Q: Which surface of the target does this binder cover? The target is an acyl-CoA N-acyltransferase from Penicillium, perhaps a single domain of it, and the binder is a 64-residue minibinder.
Target sequence: MGLNFTSRVAKHLQRNSDFFVIIYGKDQDSEFGPIGTLFLESSHREMAHHRCSKLGIGILKKYQYYETEAINWALNWAFNSAGLHRVEMNVPSWNMRRCKLCDKMGFNTEGERKECYFKDDEWWNEVNMSMLQRDWKKR
Starting binder sequence: SILEEVEPDKEFEKQIKKDLKDYELIFVLQLTMKNGDIFSQYYLQSKDEKKKDEPPIVLLIKEN

Structure prediction before any mutation:
């Protein structure tokens, strides 16, 4: 048995910059159920040298308290494992809870795309937020 | 943070084999973050050779 699990694991992680993650909750009966999804959208191949990815997350309303922990996990992977320079989050302006959460977590608002979403007979902005690796390391 | 390979939870591995039959569990990593959060990361690959280029699916469990 000459396997080097650390080298194999590291190579696998480095090769797969796009992740699709299913978040599972564990109950008292040792049953596991999916409670949300999370993904890091890598740049187009020609833009990969910029080391920037977009973070998407969706968690069932009942389990929204996991959102901070899930985002923290994703940031750790992005900055420590994938070596990204920058992580972006684009949040619809109607989602004030997420906007406030991301701001509290240290994301910076860089701007808004005006009225690019239509919902509930209203037009809403897209809030463009980001975090840089150096700022994450200071946290 | 500390990242280490661990053995899969036996009950969850059984559930994965039952519920995600088209996927193979490759390895499990456990991450202990600086703030004390502990996550288990189950990496799954499609058994379909035509889908080997698809991104892996990661099942994420908060342990504490």
């Amino acid at each position: 048995m000459g396997l080097n699990f650390t080298s194999r694991v590291a190579k696998h992680l480095q090769r797969n910059s796009d992740f699709f993650v299913i978040i599972y909750g564990k109950d008292q009966d040792s049953e596991f159920g999916p409670i949300g999804t999370l993904f890091l959208e890598s740049s187009h191949r020609e833009m990969a040298h910029h080391r920037c990815s977009k973070l998407g997350i969706g968690i069932l309303k009942k389990y929204q308290y996991y959102e901070t922990e899930a985002i923290n996990w994703a940031l750790n992977w992005a900055f420590n494992s994938a070596g990204l320079h920058r992580v972006e989050m684009n949040v619809p302006s109607w989602n004030m809870r997420r906007c406030k959460l991301c701001d509290k977590m240290g994301f910076n608002t860089e701007g808004e795309r005006k009225e690019c979403y239509f919902k509930d007979d209203e037009w809403w902005n897209e809030v463009n937020m980001s975090m840089l690796q150096r700022d994450w390391k200071k946290r | 943070s500390i990242l280490e390979e661990v053995e899969p939870d036996k009950e969850f591995e059984k559930q994965i084999k039952k519920d995600l039959k088209d996927y193979e569990l490759i390895f499990v990593l456990q991450l202990t973050m600086k703030n004390g959060d502990i996550f288990s990361q189950y990496y799954l690959q499609s058994k379909d050779e035509k889908k080997k280029d698809e991104p892996p699916i990661v099942l994420l469990i908060k342990e504490n």

A: It covers a surface built from three parts of the target. One is the strand F19 to Y24, with F32 close by. The second is a helix carrying R8, V9, H12 and L13. The third is a pair of helical stretches with E69, N72, W73, N76 and W77. Much of this is greasy or aromatic, with charges at R8, D18, E31 and E69. The binder's last strand, I57 to K62, runs along the target's strand, and V58 and L60 form backbone hydrogen bonds with F20, I22 and Y24. Every structure and every binding effect discussed here is a computer prediction; nothing was measured.

Q: The first round makes the substitution P55->H, in the loop just before the binder's last strand. How does it fare?

A: It comes out far behind in the prediction, so the starting design remains the baseline. P55 rests against the target's D18. In the model with histidine, the whole binder sits differently on the target, and H55 touches S17 instead. The contacts show that the placement changes, but not why this one residue would change it.

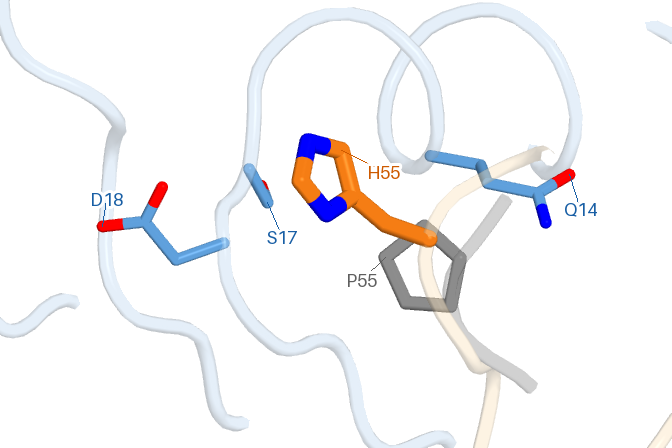
The P55->H substitution near the target's Q14, S17 and D18, with the old side chain in gray, the new one in orange and the target's residues in blue; the old binder is laid onto the new pose. In every panel, a dashed line is a polar contact in that particular model; a bond that most other predictions lack is treated as absent in the text.

Q: Next comes S1->H/L60->R. S1 is the binder's first residue, and L60 is in the middle of its last strand. What happens?

A: The pair comes out far behind the baseline, which stays unchanged. S1 has only a slight contact with the target's N76 and N80. L60 does much more, lying against V21, I23 and W73 while its backbone bonds to I22 and Y24. The prediction settles on no reliable arrangement for the variant, so its new contacts can't be read. A likely reason is that arginine brings a positive charge into a greasy spot, though the two substitutions were not tried apart.

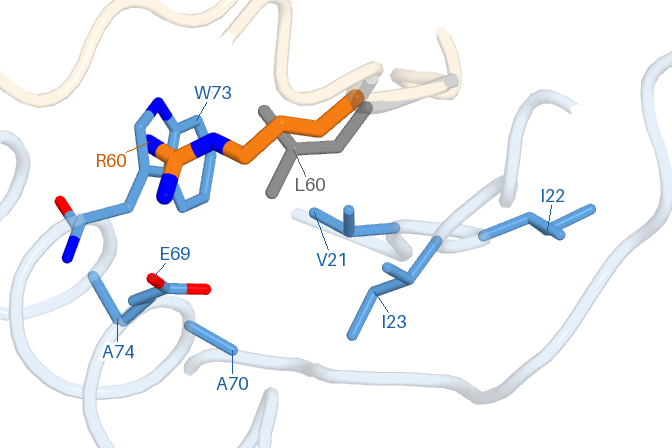
The L60->R substitution beside the target's V21, I22, I23, E69, A70, W73 and A74, with the variant laid onto the earlier design's pose.

Q: The third round is Q41->M/L59->Y. Q41 is on the binder's third strand and L59 on its last. Does the pair help?

A: No, it comes out far behind in the prediction, and the baseline holds. Q41 both hydrogen-bonds to the target's W73 and lies against it, while L59 sits on I22 and Y24. Methionine could still touch W73, but its side chain is a poor hydrogen-bonding partner, and tyrosine is bulkier than leucine. Either change might hurt. The model gives no trustworthy placement for the new side chains, and the pair can't say which one matters more.

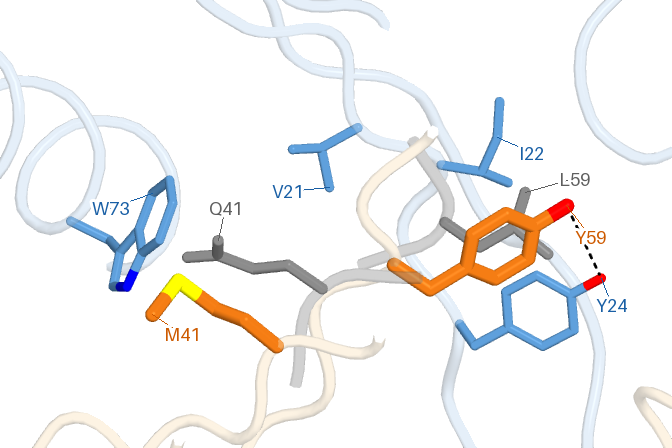
The Q41->M and L59->Y substitutions near the target's V21, I22, Y24 and W73.

Q: What about Q15->D, on the binder's first helix?

A: This one also comes out far behind, and the baseline is kept. Q15's side chain hydrogen-bonds to the backbone of the target's F32 and rests on its ring. Aspartate is shorter, and in the model it hardly reaches F32, with the hydrogen bond gone. Its negative charge may also be unwelcome with the target's E31 nearby. Here the lost contact and the predicted drop point the same way.

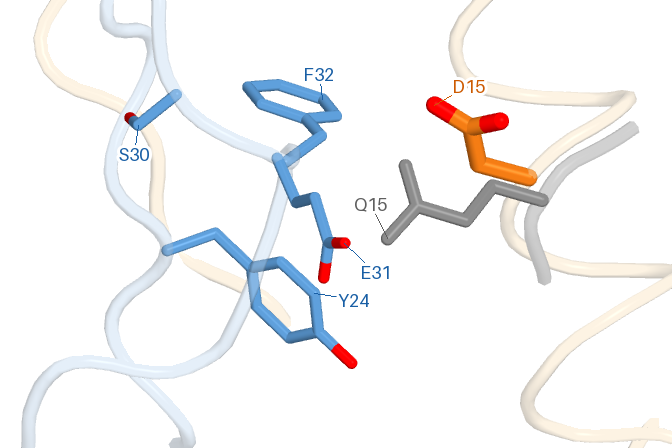
The Q15->D substitution near the target's Y24, S30, E31 and F32.

Q: The next substitution is K62->E, near the end of the binder's last strand. What does the prediction say?

A: It comes out far behind, so K62 stays in the baseline. The lysine forms a salt bridge with the target's E69 and lies along Y66. Glutamate reverses the charge, so an attraction to E69 would probably become a repulsion. The variant's own contacts are too uncertain to describe, but the charge argument is simple, and this substitution was tried alone.

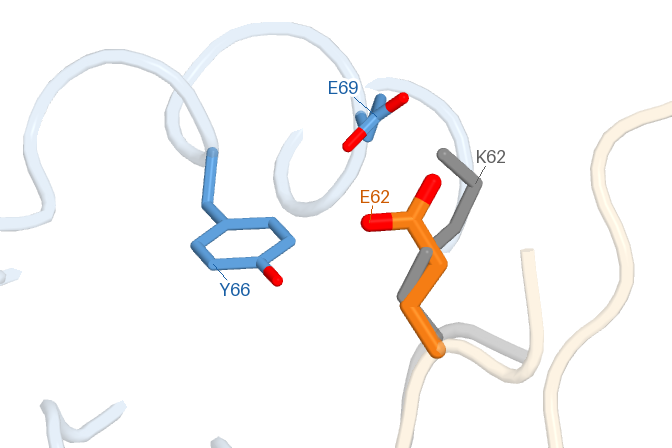
The K62->E substitution near the target's Y66 and E69.

Q: Then F39->Y, on the third strand. It adds only a hydroxyl group to the ring. Is that tolerated?

A: Not well: it comes out behind in the prediction, though by less than the previous round, and the baseline stands. F39 lies against the target's E69 and W73. Y39 keeps W73 and gains a hydrogen bond to the backbone of E69, yet the binder's M33 loses its contact with N72. The added polar group may cost more than its new bond returns, but the contacts give only a partial account.

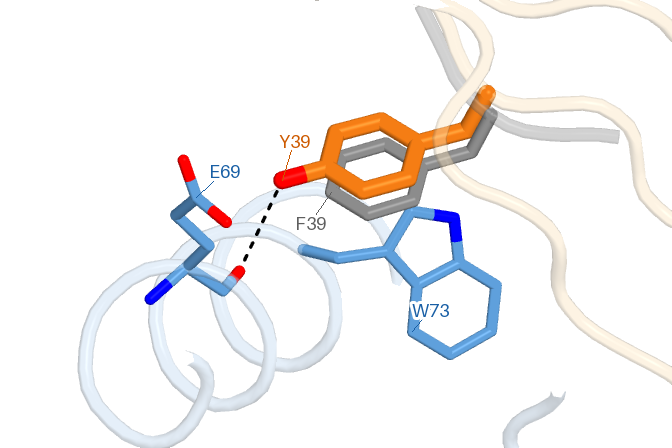
The F39->Y substitution near the target's E69 and W73.

Q: The following round joins F12->A, on the first helix, with F27->L, on the second strand. How does this pair do?

A: It comes out far behind the baseline, which is retained. F12 covers the target's Y24 and F32, and F27 covers V9 and H12. Both substitutions remove an aromatic ring, and alanine leaves very little side chain at all, so lost greasy contact is a plausible cause. The variant has no dependable predicted placement, and the blame can't be divided between the two positions.

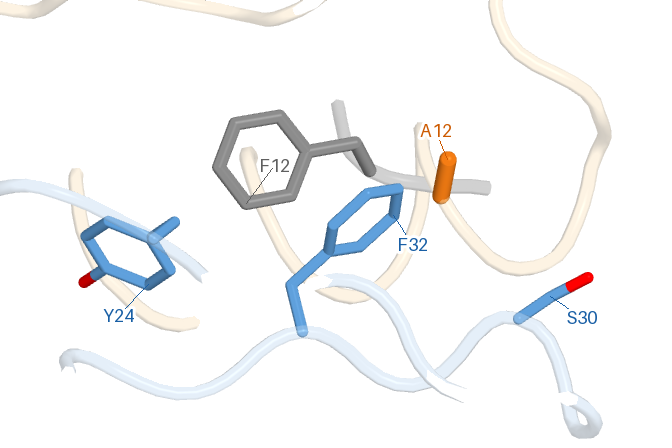
The F12->A substitution near the target's Y24, S30 and F32, with the variant laid onto the earlier design's pose.

Q: Now L59->Y returns, this time with E63->N, in the tail after the last strand. What is the outcome?

A: The pair comes out behind in the prediction, and the baseline doesn't change. L59 had been touching the target's I22 and Y24; Y59 holds no lasting contact with the target, and the binder takes up a different pose. E63 has no steady contact before, and N63 has none after. Tyrosine's bulk may be hard to fit at position 59, but the two changes came together, so that remains a suspicion.

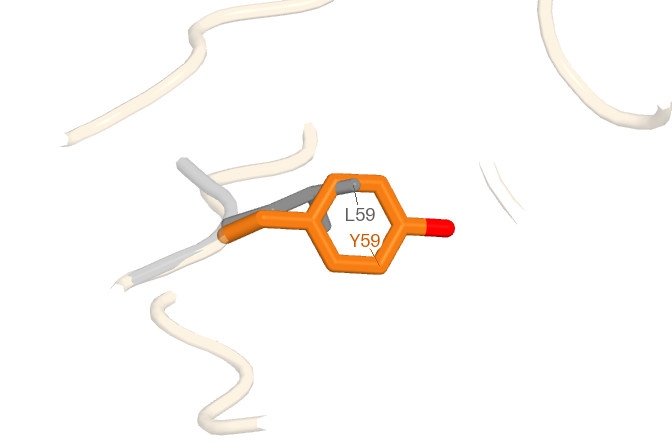
The L59->Y substitution, with the old binder laid onto the new pose and no target residue close enough to be drawn.

Q: The next round is I57->D/V58->L, two neighbors at the start of the last strand. Does the binder accept them?

A: It comes out far behind, so both original residues stay. I57 lies on the target's F20 and I22. V58 touches F19 and V21, and its backbone bonds to F20 and I22. Aspartate puts a charge where the target offers greasy side chains, which is the likelier problem, since leucine is still greasy. Even so, the pair doesn't isolate it, and the variant's contacts can't be read reliably.

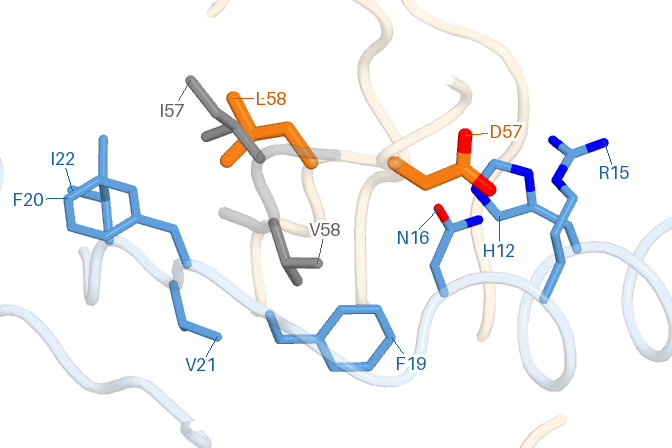
The I57->D and V58->L substitutions near the target's H12, R15, N16, F19, F20, V21 and I22.

Q: Position 41 comes up again, now as Q41->E alone. What does the prediction make of it?

A: It comes out ahead, and E41 joins the baseline. Like the glutamine, the glutamate hydrogen-bonds to the target's W73 and lies against it. Elsewhere the model even loses some touches: F27 with H12, Y43 with L13, and P56 with N16. The listed contacts therefore don't explain the gain. They show only that a negative charge is accepted here while the bond to W73 is kept.

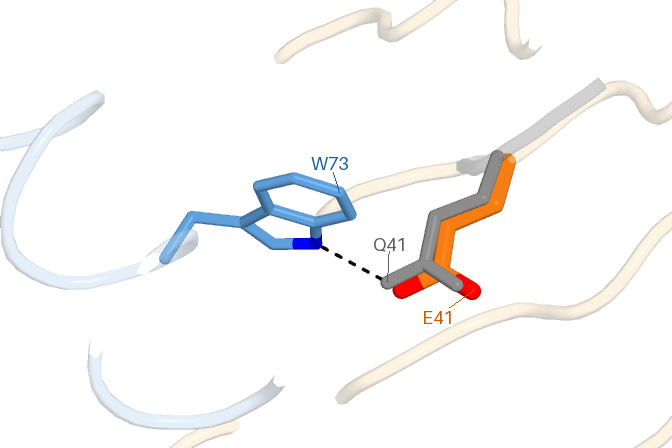
The Q41->E substitution beside the target's W73.

Q: On that baseline, the next round makes E11->K, on the first helix, and P55->K, in the loop. How do the two lysines do?

A: Together they come out ahead, and both are carried forward. E11 has no steady contact with the target. K11 forms a salt bridge with E31, and its side chain hydrogen-bonds to the backbone of D29. P55 had touched N16 and D18, whereas K55 lies against F19. Swapping a negative charge for a positive one near E31 is a sensible reason for a gain, but K55 may contribute too, and the round doesn't separate them.

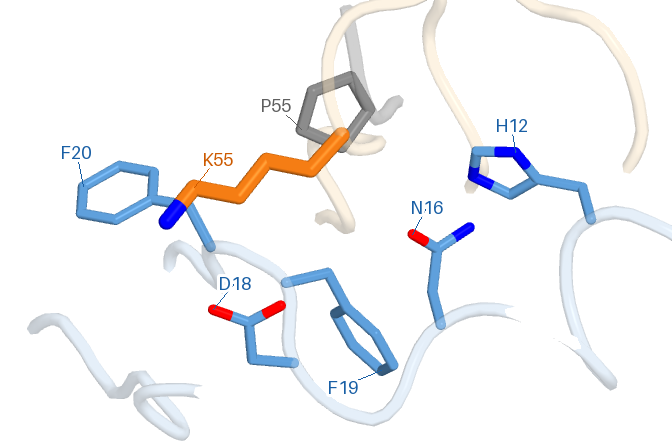
The P55->K substitution near the target's H12, N16, D18, F19 and F20.

Q: Next is L59->A, a cut to a much smaller side chain on the last strand. Does it cost anything?

A: Not overall: it comes out ahead in the prediction, and A59 enters the baseline. The alanine gives up I22 but still touches Y24. Around it, K11 now reaches F32, and D19 both hydrogen-bonds to Y24 and lies against it, while Q15 loses its bond to the backbone of F32. One reading is that the smaller side chain leaves room for its neighbors to settle against the target.

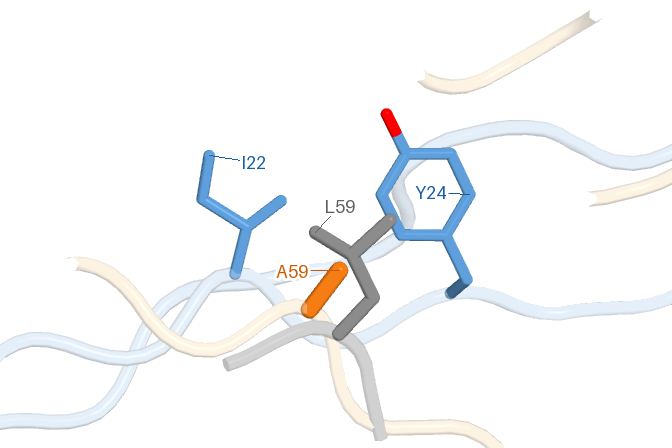
The L59->A substitution near the target's I22 and Y24.

Q: Then P56->S, in the loop, is combined with A59->M. What follows?

A: The pair comes out far behind the baseline, which keeps P56 and A59. P56 touches the target's H12 and N16; S56 hydrogen-bonds to N16, touches F19 and gains a backbone bond with F20. M59 still meets Y24. Yet the binder shifts, and the contacts of K11 with F32 and of D19 with Y24 disappear. The bulkier methionine may crowd out those neighbors, but the serine came with it, so neither can be blamed alone.

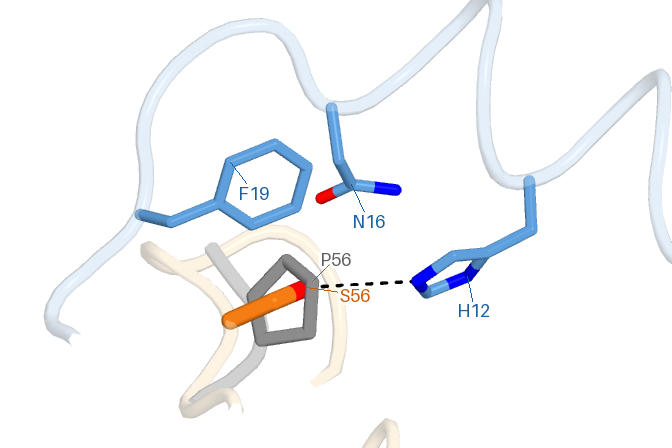
The P56->S substitution near the target's H12, N16 and F19.

Q: What about S40->A, on the third strand?

A: It comes out far behind, and S40 remains. Neither the serine nor the alanine has a steady contact with the target, yet the model places the binder differently. The contacts offer no explanation. The round does show that a residue away from the interface can matter to the prediction.

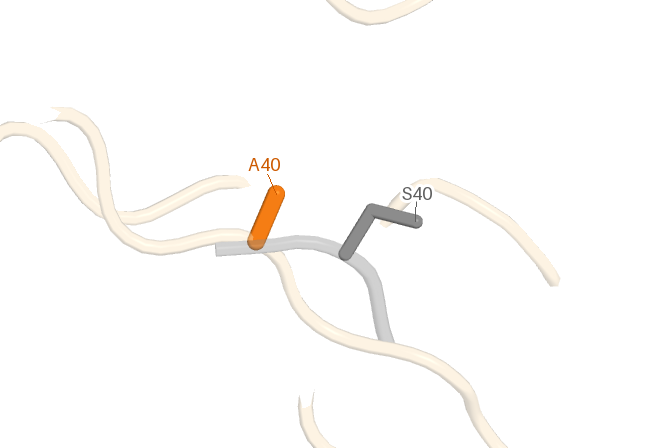
The S40->A substitution, with the old binder laid onto the new pose and no target residue close enough to be drawn.

Q: Position 41 is tried once more, as E41->V. Is a greasy side chain better beside a tryptophan?

A: The prediction says no: it comes out behind, and E41 is kept. V41 lies against both W73 and W77, and L29 gains W77 while Y43 gains H12. But the hydrogen bond to W73 is gone, as are D19's packing on Y24 and I57's on F20. The lost polar bond probably outweighs the extra greasy contact.

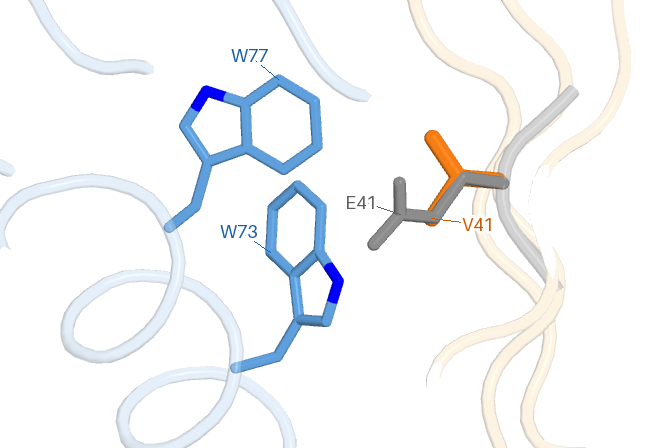
The E41->V substitution near the target's W73 and W77.

Q: And L20->E, in the loop after the first helix?

A: It comes out far behind, leaving the baseline as it was. L20 lies on the target's I22. Glutamate brings a charge to that greasy residue, which likely suits it poorly, although the model doesn't place the new side chain reliably.

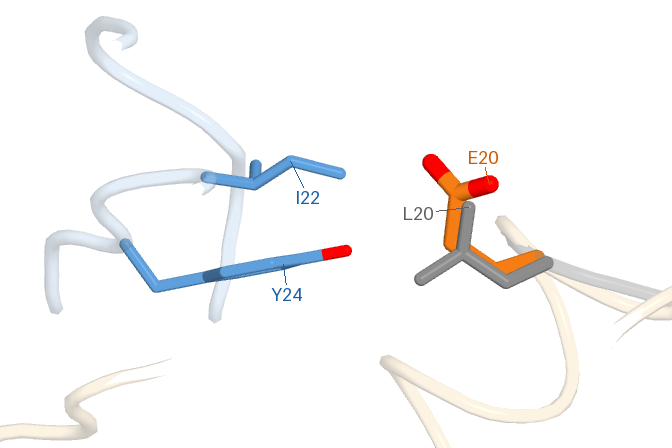
The L20->E substitution near the target's I22 and Y24.

Q: Which design is best overall, then?

A: It is the baseline carrying Q41->E, E11->K, P55->K and L59->A, and it comes out far ahead of the starting design in the prediction. In its final model, K55 forms a salt bridge with the target's D18, and K11 hydrogen-bonds to the backbone of S30 and touches F32.
Final binder sequence: SILEEVEPDKKFEKQIKKDLKDYELIFVLQLTMKNGDIFSEYYLQSKDEKKKDEKPIVALIKEN

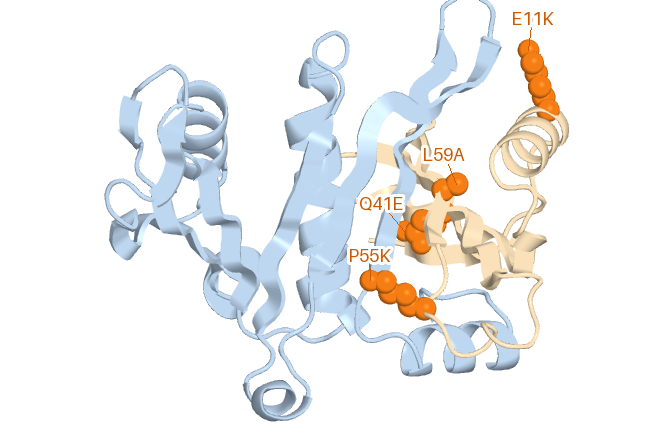
The whole final complex, with the target in pale blue, the binder in pale orange and the side chains that differ from the start as orange spheres.

Q: What does this target want from a binder?

A: The predictions favor greasy side chains against its greasy strand: L20 on I22, and I57, V58 and L60 along F20 to I23. Charges brought in at 20, 57 and 60 all fall far behind, though only L20->E was tested alone. Aromatic rings seem to suit positions 12 and 27, on evidence from one joint round, and at 39 plain phenylalanine is favored over tyrosine.

Charge should complement the target. K62 opposite E69 is the clearest case, and K11 near E31 and K55 near D18 fit the same idea, though those two arrived together. Position 15 favors glutamine over the shorter, charged aspartate. Position 41 favors a side chain that can hydrogen-bond to W73, with glutamate ahead of both glutamine and valine.

At 59, small is favored: alanine comes out ahead of leucine, while tyrosine and methionine fall behind only in combined rounds. Finally, S40 is best left alone, even though the contacts don't show why.